The target was a histidine kinase from Alphaproteobacteria, represented by a sequence that may cover only one domain of the protein. The site addressed by the nanobody binder combined a hydrophobic helical face with a neighbouring strand and several charged side chains.

Target sequence: MNDMVLIVEDELFVVLDLEDLVAEEGLGISAHCGTVAATMRTLDRERPQLAILDVRLPDGEVFPAADRLQEMEIPIIFHSGHANESDLRSRYPDAQICAKPSSPSRLRSAMRKAMAGNS

Starting nanobody sequence: QVQLQESGGGLVQAGGSLRLSCAAAGRGYTISTMGWFRQAPGKEREFVGTMYLDDDTTYYADSVKGRFIISRDNAKNTVYLQMNSLKPEDTAVYYCAALSYDRDTGLGAIYWGQGTQVTVSS

A model of the two together, with the target as the first chain:
């Protein structure tokens, strides 16, 4: 059974980088969504084991989806270049924050930490 | 499902120009971004540039800035890579990629073309 990662990101280059890192960790991708609306619909149907979220998306900021994920007790990694880290930590104390651009090593460490907490 | 077809590769002398095309086909999807990547023998795949199809915003790798230009045909799902002032180090297989979204579900997927060879002789 593949551990399933939700990727919420709307930029091709970034999605490709994230997919490569997820695959290198031996994980699968449950879905890739480019909008908050699509993410919310996906969460109605699926329960990922981990979510990697950009904060700013074409239809607004990701916080409705992040709130849903937190309620579902699904680990969150924020991967964004426009986020106020202090506000994110206050609102999502268990989430990890990887500022864009993050090194592959930082993102892999975040994923491993998130998956260990999911056991 | 989106199908991508590249064309326009070939042999060109250093300092010359070449124009690649990537045509997208398929139904039930919206393409948000199309981009170009390249892979030289023995090297990892390298980002070349992308175009966001909503507003034609483009981004380029530093190694090609000012020399390569991405454009598109308004009437078609086709993007072009105009490569000017070519150097031997631009020799690679060039790949087109598209980030697409299913119109009903909104789920994203990335599709790749088969690649087209560009060879720049000194």
């Amino acid at each position: 059974m593949n551990d399933m990662v939700l990727i919420v990101e709307d930029e091709l280059f970034v999605v490709l980088d994230l997919e490569d890192l997820v695959a290198e960790e031996g994980l699968g991708i449950s879905a890739h969504c480019g909008t908050v609306a699509a993410t919310m619909r996906t969460l109605d149907r699926e329960r990922p084991q981990l979510a990697i979220l950009d904060v700013r998306l074409p239809d607004g900021e990701v916080f409705p989806a992040a709130d849903r994920l937190q309620e579902m007790e699904i680990p969150i990694i924020f991967h964004s270049g426009h986020a106020n880290e202090s506000d994110l930590r206050s609102r999502y104390p268990d989430a990890q924050i990887c500022a864009k651009p993050s090194s592959p090593s930082r993102l892999r460490s975040a994923m491993r930490k998130a998956m260990a907490g999911n056991s | 499902q989106v199908q991508l077809q590249e064309s326009g590769g070939g042999l060109v002398q250093a300092g010359g120009s070449l124009r690649l095309s990537c045509a997208a086909a398929g139904r039930g999807y919206t393409i948000s971004t199309m981009g170009w990547f390249r892979q030289a023998p023995g090297k990892e795949r390298e980002f070349v540039g992308t175009m966001y199809l909503d507003d034609d915003t483009t981004y380029y790798a530093d190694s090609v800035k000012g020399r390569f230009i991405i454009s598109r045909d308004n009437a078609k799902n086709t993007v072009y890579l105009q490569m000017n002032s070519l150097k031997p180090e631009d020799t690679a297989v060039y790949y087109c990629a598209a980030l697409s979204y299913d119109r009903d579900t909104g789920l994203g997927a990335i599709y790749w073309g088969q690649g087209t060879q560009v060879t720049v002789s000194s």

All structures and binding outcomes were computed from predicted models of the interface, and none was measured. Residues are numbered sequentially along each chain rather than by an antibody scheme.

In the starting complex, target Leu12 was surrounded by binder Thr33, Thr50, Leu99 and Ile110. The nanobody framework covered more of that helix, placing Phe47 against target Phe13 and both Phe37 and Trp112 against target Leu16, while binder Arg45 formed a salt bridge with target Asp20. CDR3 ran alongside the target strand bearing His32. Each design was built on the current lead, initially the starting nanobody, and compared with it.

## Design 1: Gly108→Ser

The edit Gly108→Ser added a small polar side chain to a CDR3 residue whose backbone was hydrogen-bonded to the backbone of target His32. Predicted affinity fell sharply, and the starting nanobody remained the current lead. The variant could not be placed reliably on the target. A backbone hydrogen bond draws two chains close together, so glycine may have been needed either for its small size or for a conformation that other residues adopt poorly.

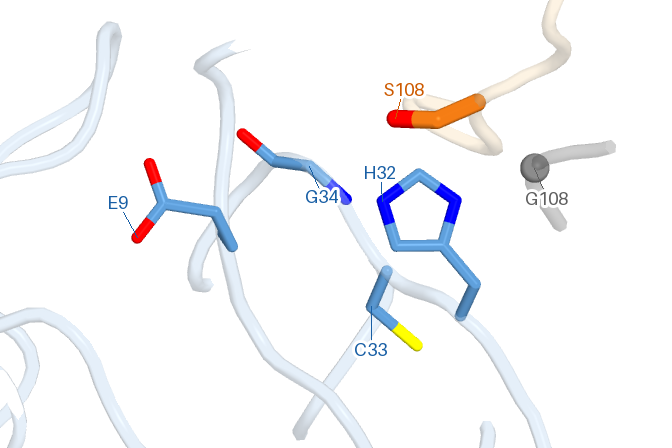
Gly108→Ser is shown near target Glu9, His32, Cys33 and Gly34, with the old residue in gray, the new side chain in orange and target residues in blue. These views use one predicted model apiece and draw its polar contacts as dashes; a bond that most other predictions lack is treated as absent in the text.

## Design 2: Tyr52→Arg and Leu107→Lys

This design paired Tyr52→Arg in CDR2 with Leu107→Lys in CDR3. The tyrosine had only grazed target Asp10, and the leucine had made marginal contact with target Ala31, His32, Cys33, Thr42 and Arg45. The pair was predicted to be advantageous, and both edits were carried forward.

Arg52 formed salt bridges with target Asp10 and Glu11, while Lys107 rested on target Ala31 and formed a salt bridge with Glu46. Long, positively charged side chains probably suited these positions because they reached acidic groups that the neutral residues had left unused. The contribution of each edit could not be separated.

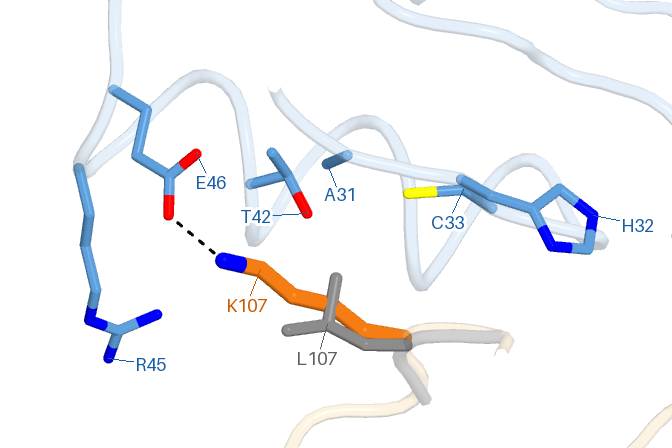
Leu107→Lys is shown among target Ala31, His32, Thr42, Arg45 and Glu46.

## Design 3: Asp56→Gly

Asp56→Gly removed the side chain of a CDR2 residue that had no persistent contact with the target. The design outperformed the current lead in silico and replaced it. Gly56 made no stable contact either, so direct interactions did not explain the gain. Removing a negative charge may have eased the approach to an acidic target, or glycine may have relaxed the loop.

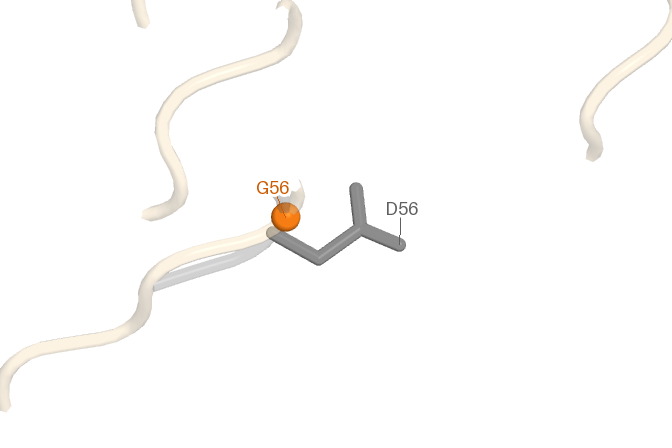
Asp56→Gly is shown with no target residue near enough to be drawn.

## Design 4: Ile110→Met

In CDR3, Ile110→Met altered a residue that lay against target Leu12, Val15 and Leu16. The result was a large predicted loss, and isoleucine was retained. Methionine touched the same residues, leaving no missing partner to account for the difference. The compact, β-branched isoleucine plausibly fitted the helical face more snugly than a longer, more flexible chain of similar hydrophobicity.

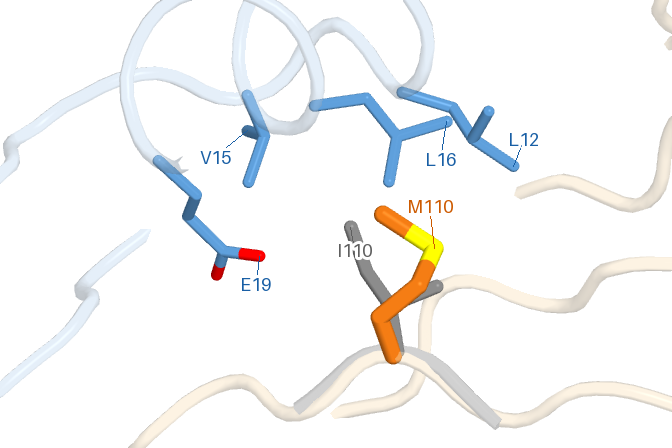
Ile110→Met is shown against target Leu12, Val15, Leu16 and Glu19.

## Design 5: Thr50→Trp and Leu99→Arg

Thr50→Trp in CDR2 was combined with Leu99→Arg in CDR3. In the current lead, Thr50 lightly brushed target Leu12, and Leu99 nestled against target Leu12 and His32. The combination was predicted to be severely damaging and was discarded. No dependable binding arrangement emerged. Both replacements were larger and may have crowded Leu12, with arginine also bringing charge into a hydrophobic contact, but neither could be blamed individually.

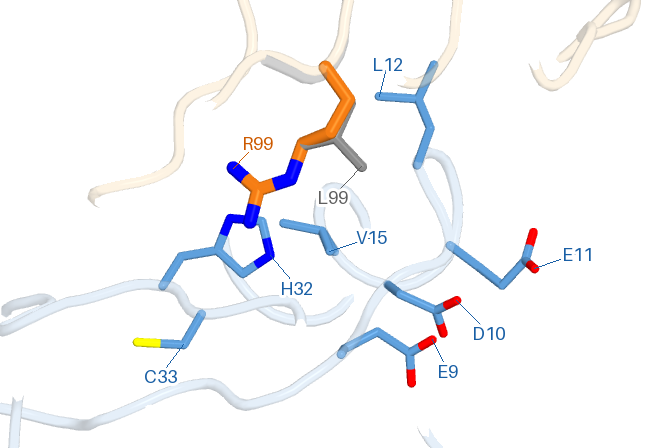
Leu99→Arg is superimposed on the current lead's pose, near target Asp10, Glu11, Leu12, Val15 and His32.

## Design 6: Thr33→Asp and Gly108→Ile

Thr33→Asp changed a CDR1 residue in contact with target Leu12, and Gly108→Ile changed the backbone partner of target His32. This design was far inferior by the score, and neither edit was kept. Its position on the target was uncertain. Since serine alone had been damaging at position 108, the bulkier isoleucine could have accounted for the loss, which left the effect of Asp33 unresolved.

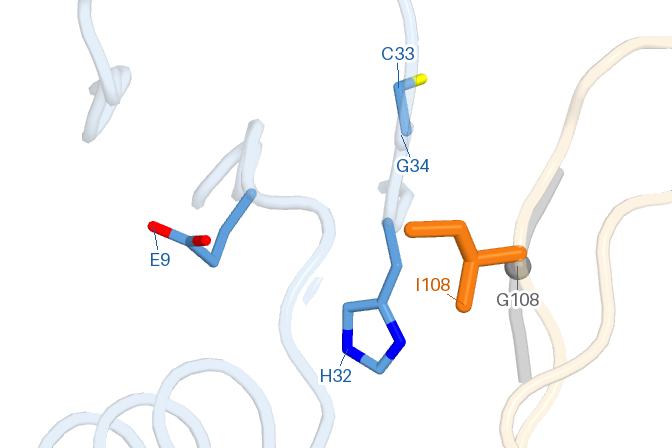
Gly108→Ile is shown beside target Glu9, His32, Cys33 and Gly34.

## Design 7: Leu99→Phe

Leu99→Phe introduced an aromatic ring where the binder's leucine met target Leu12 and His32. Predicted affinity fell steeply, so the current lead was unchanged. The modelled complex was too uncertain for contacts to be assigned. Hydrophobicity alone appeared insufficient here, perhaps because a broad, rigid ring could not occupy the space filled by a branched aliphatic chain.

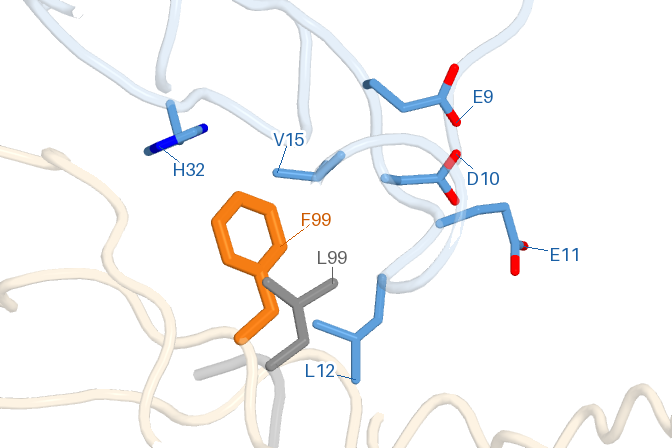
Leu99→Phe is shown with target Glu11, Leu12, Val15 and His32.

## Design 8: Lys107→Glu

Lys107→Glu reversed a charge in CDR3. The lysine had contacted target Ala31 and paired with Glu46, while also lying close to the like charge of target Arg45. The design underperformed badly in silico, and lysine stayed.

Glu107 formed a salt bridge with target Arg45 but gave up the Ala31 and Glu46 interactions. The alternative pairings therefore did not seem equivalent. Lysine probably offered both aliphatic packing and a well-placed charge, whereas glutamate may have been repelled by Glu46 and the generally acidic target.

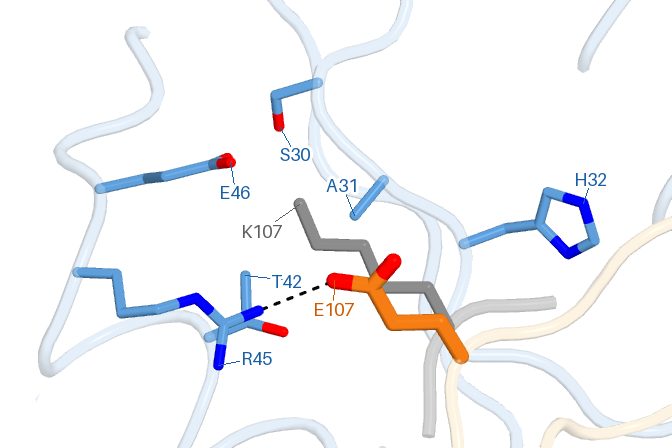
Lys107→Glu is shown near target Ala31, His32, Thr42, Arg45 and Glu46.

## Design 9: Leu99→Ser

With Leu99→Ser, the binder residue adjoining target Leu12 and His32 became small and polar. A large predicted loss followed, and the edit was dropped. No reliable complex was obtained, possibly because serine left a gap in the hydrophobic contact. Together with the phenylalanine result, this suggested that the position required something close to leucine in both size and shape.

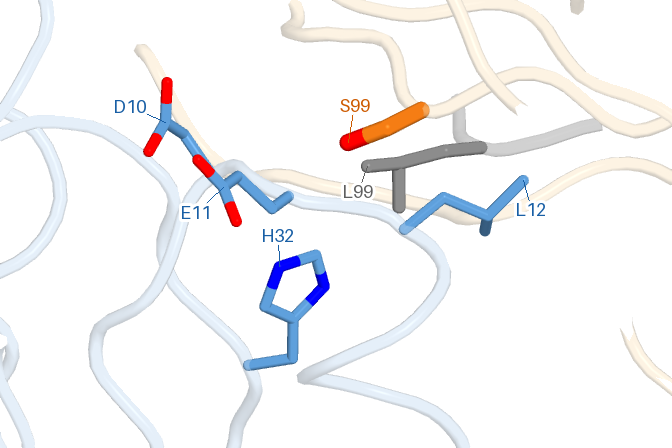
Leu99→Ser is shown alongside target Asp10, Glu11, Leu12 and His32.

## Design 10: Gly108→His

Gly108→His placed an imidazole ring on the CDR3 residue that hydrogen-bonded to the main chain of target His32. The edit was predicted to be strongly damaging and was not adopted. The nanobody had no well-defined placement on the target. As with serine, the side chain probably interfered with the close approach of the backbones.

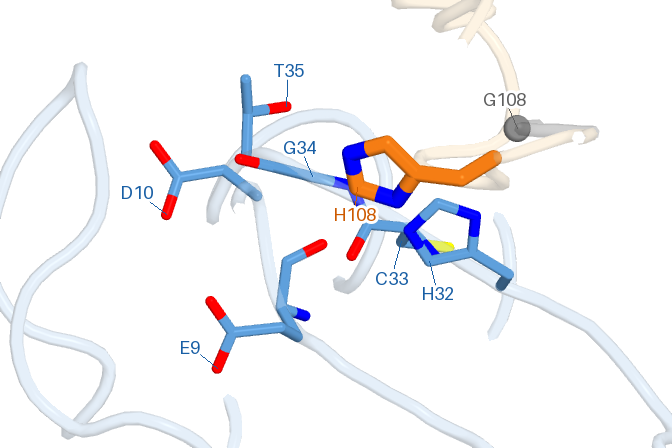
Gly108→His is overlaid on the current lead's pose, near target Glu9, Asp10, His32, Cys33, Gly34 and Thr35.

## Design 11: Gly108→Asn

Gly108→Asn replaced the same backbone partner of target His32 with a residue that can often adopt glycine-like conformations. The design was far inferior by the score, and glycine was again retained. No trustworthy binding geometry was found. The result pointed, tentatively, to a lack of room for a side chain more than to backbone angles alone.

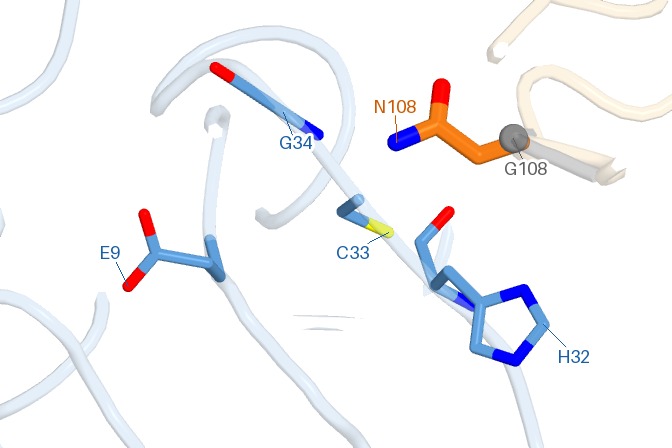
Gly108→Asn is shown next to target Glu9, His32, Cys33 and Gly34.

## Design 12: Thr105→Ser

Thr105→Ser removed a methyl group from a CDR3 residue that, in the current lead, only skimmed target Arg41 and Arg45. Predicted affinity fell, though less than in the preceding design, and threonine was kept. Ser105 made a backbone hydrogen bond with target Arg41, so the contacts offered no clear reason for the loss. Threonine had made that bond in the starting complex, and its branching may have helped to steady the loop.

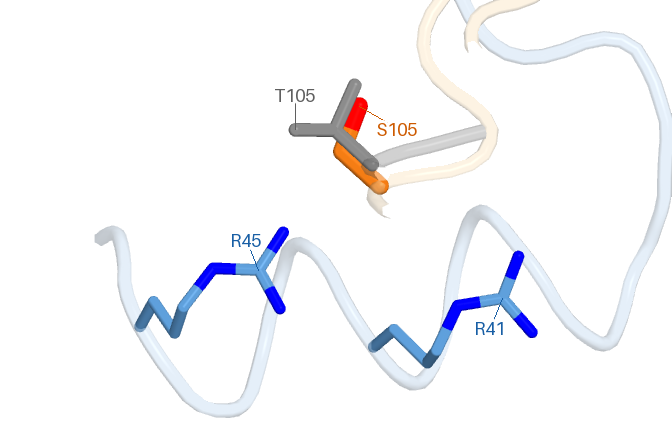
Thr105→Ser is shown with target Arg41 and Arg45.

## Design 13: Thr33→Ser and Tyr101→Val

Thr33→Ser in CDR1 accompanied Tyr101→Val in CDR3. The threonine had contacted target Leu12, and the tyrosine had lain across target His32 and Gly34. Together they gave a large predicted loss, and both were set aside.

Ser33 still touched Leu12 and added a hydrogen bond to target Glu11, and binder Leu99 gained contact with target Asp10. Val101, however, no longer engaged the target consistently. Loss of the aromatic packing was the likelier cause, although neither edit was examined alone.

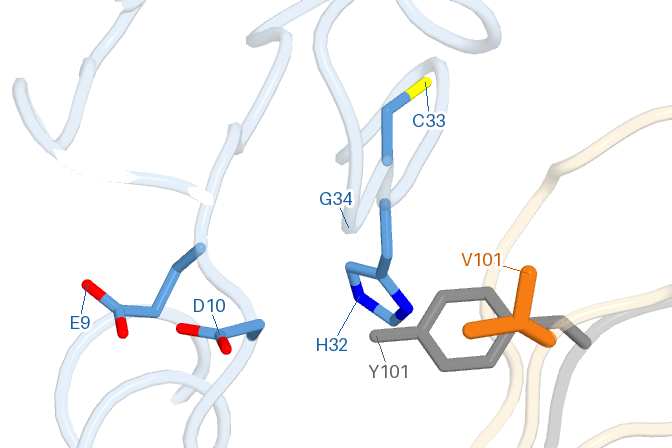
Tyr101→Val is shown near target Glu9, Asp10, His32, Cys33 and Gly34.

## Design 14: Thr33→Glu

Thr33→Glu put a longer, acidic side chain at the CDR1 position touching target Leu12. Predicted affinity rose, and this design became the current lead.

Glu33 preserved the packing against Leu12 and added a hydrogen bond to its backbone. Elsewhere, binder Arg52 gained a hydrogen bond to the backbone of target Asp10, and binder Lys107 was no longer close to target Arg45. Glutamate was presumably long enough to reach a backbone amide while its methylene groups covered the leucine, a local fit that may have outweighed repulsion from nearby acidic residues.

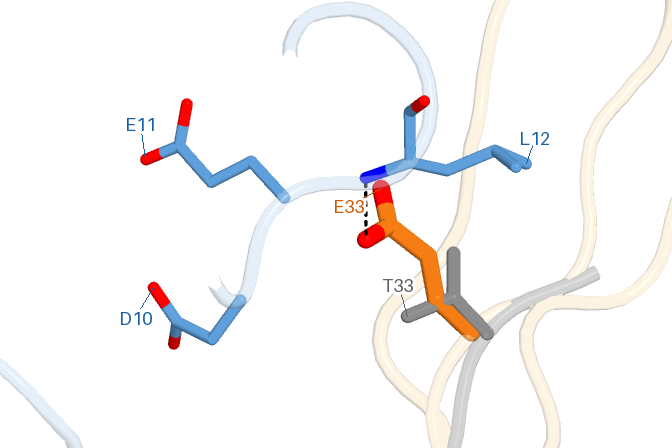
Thr33→Glu is shown beside target Asp10, Glu11 and Leu12.

## Design 15: Asp102→Pro

Asp102→Pro altered a CDR3 residue with no lasting target contact. It was predicted to be highly damaging, and aspartate was retained. Pro102 also lacked stable contacts, so the cause was not evident at the interface. Proline restricts backbone rotation and has no amide hydrogen, and it may have distorted the loop that presented the adjacent Tyr101.

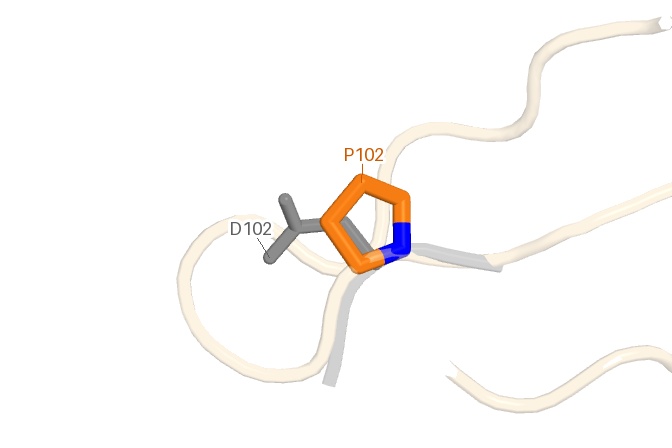
Asp102→Pro is shown without target residues, none being close enough to draw.

## Design 16: Ala109→Pro

Ala109→Pro changed a CDR3 residue in glancing contact with target His32. The design greatly underperformed the current lead in silico and was not taken forward. Proline made the same faint contact, which left the loss unexplained by direct interactions. Lying between binder Gly108 and Ile110, it may have strained the segment that linked the strand contact to the helix contact.

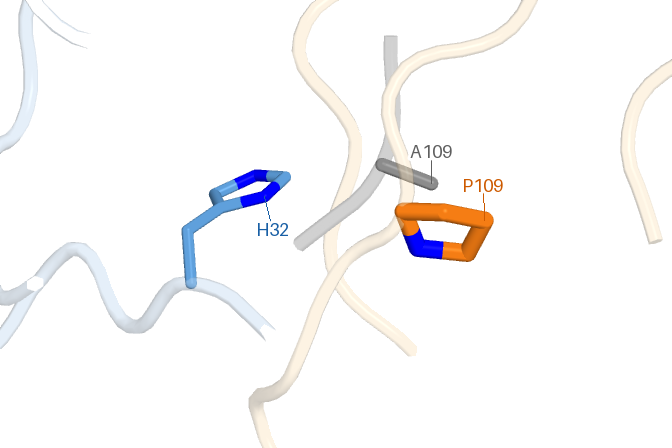
Ala109→Pro is shown next to target His32.

## The final design and the preferences of the site

Design 14 was the best overall. It carried Thr33→Glu, Tyr52→Arg, Asp56→Gly and Leu107→Lys, was far superior to the starting nanobody by the score, and had a confidently predicted interface.

Final nanobody sequence: QVQLQESGGGLVQAGGSLRLSCAAAGRGYTISEMGWFRQAPGKEREFVGTMRLDDGTTYYADSVKGRFIISRDNAKNTVYLQMNSLKPEDTAVYYCAALSYDRDTGKGAIYWGQGTQVTVSS

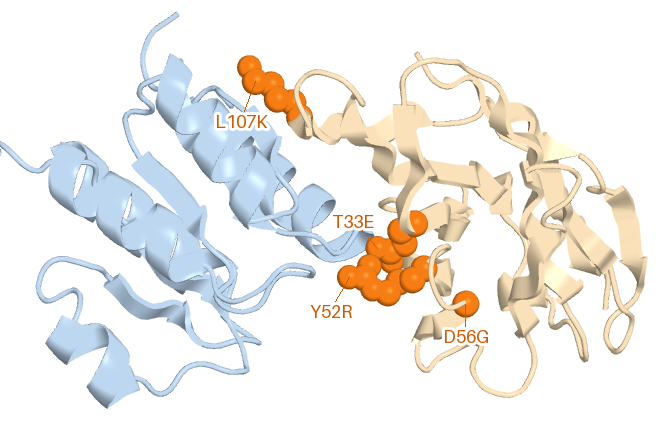
The whole final complex is shown with the target in pale blue, the binder in pale orange and the side chains that differ from the start as orange spheres.

The predictions favored a closely fitted hydrophobic centre around target Leu12, Val15 and Leu16, with branched aliphatic side chains at binder Leu99 and Ile110. Binder Thr50, never varied alone, and Phe37, Phe47 and Trp112, never varied at all, completed the cover of this helix. Along the target strand, the preference was for binder Gly108, bonded to the His32 backbone, and probably for an aromatic residue at binder position 101.

Around this centre, the predictions favored long, charged side chains with specific partners: binder Glu33 for the backbone of target Leu12 and, assessed as a pair, Arg52 and Lys107 for target Asp10 and Glu46. In the binder's loops, glycine was preferred to aspartate at position 56, and threonine to serine at 105. The binder changes to avoid, on this computed evidence, were a side chain at 108, a marked change of size at 99, methionine at 110, a negative charge at 107 and proline at 102 or 109.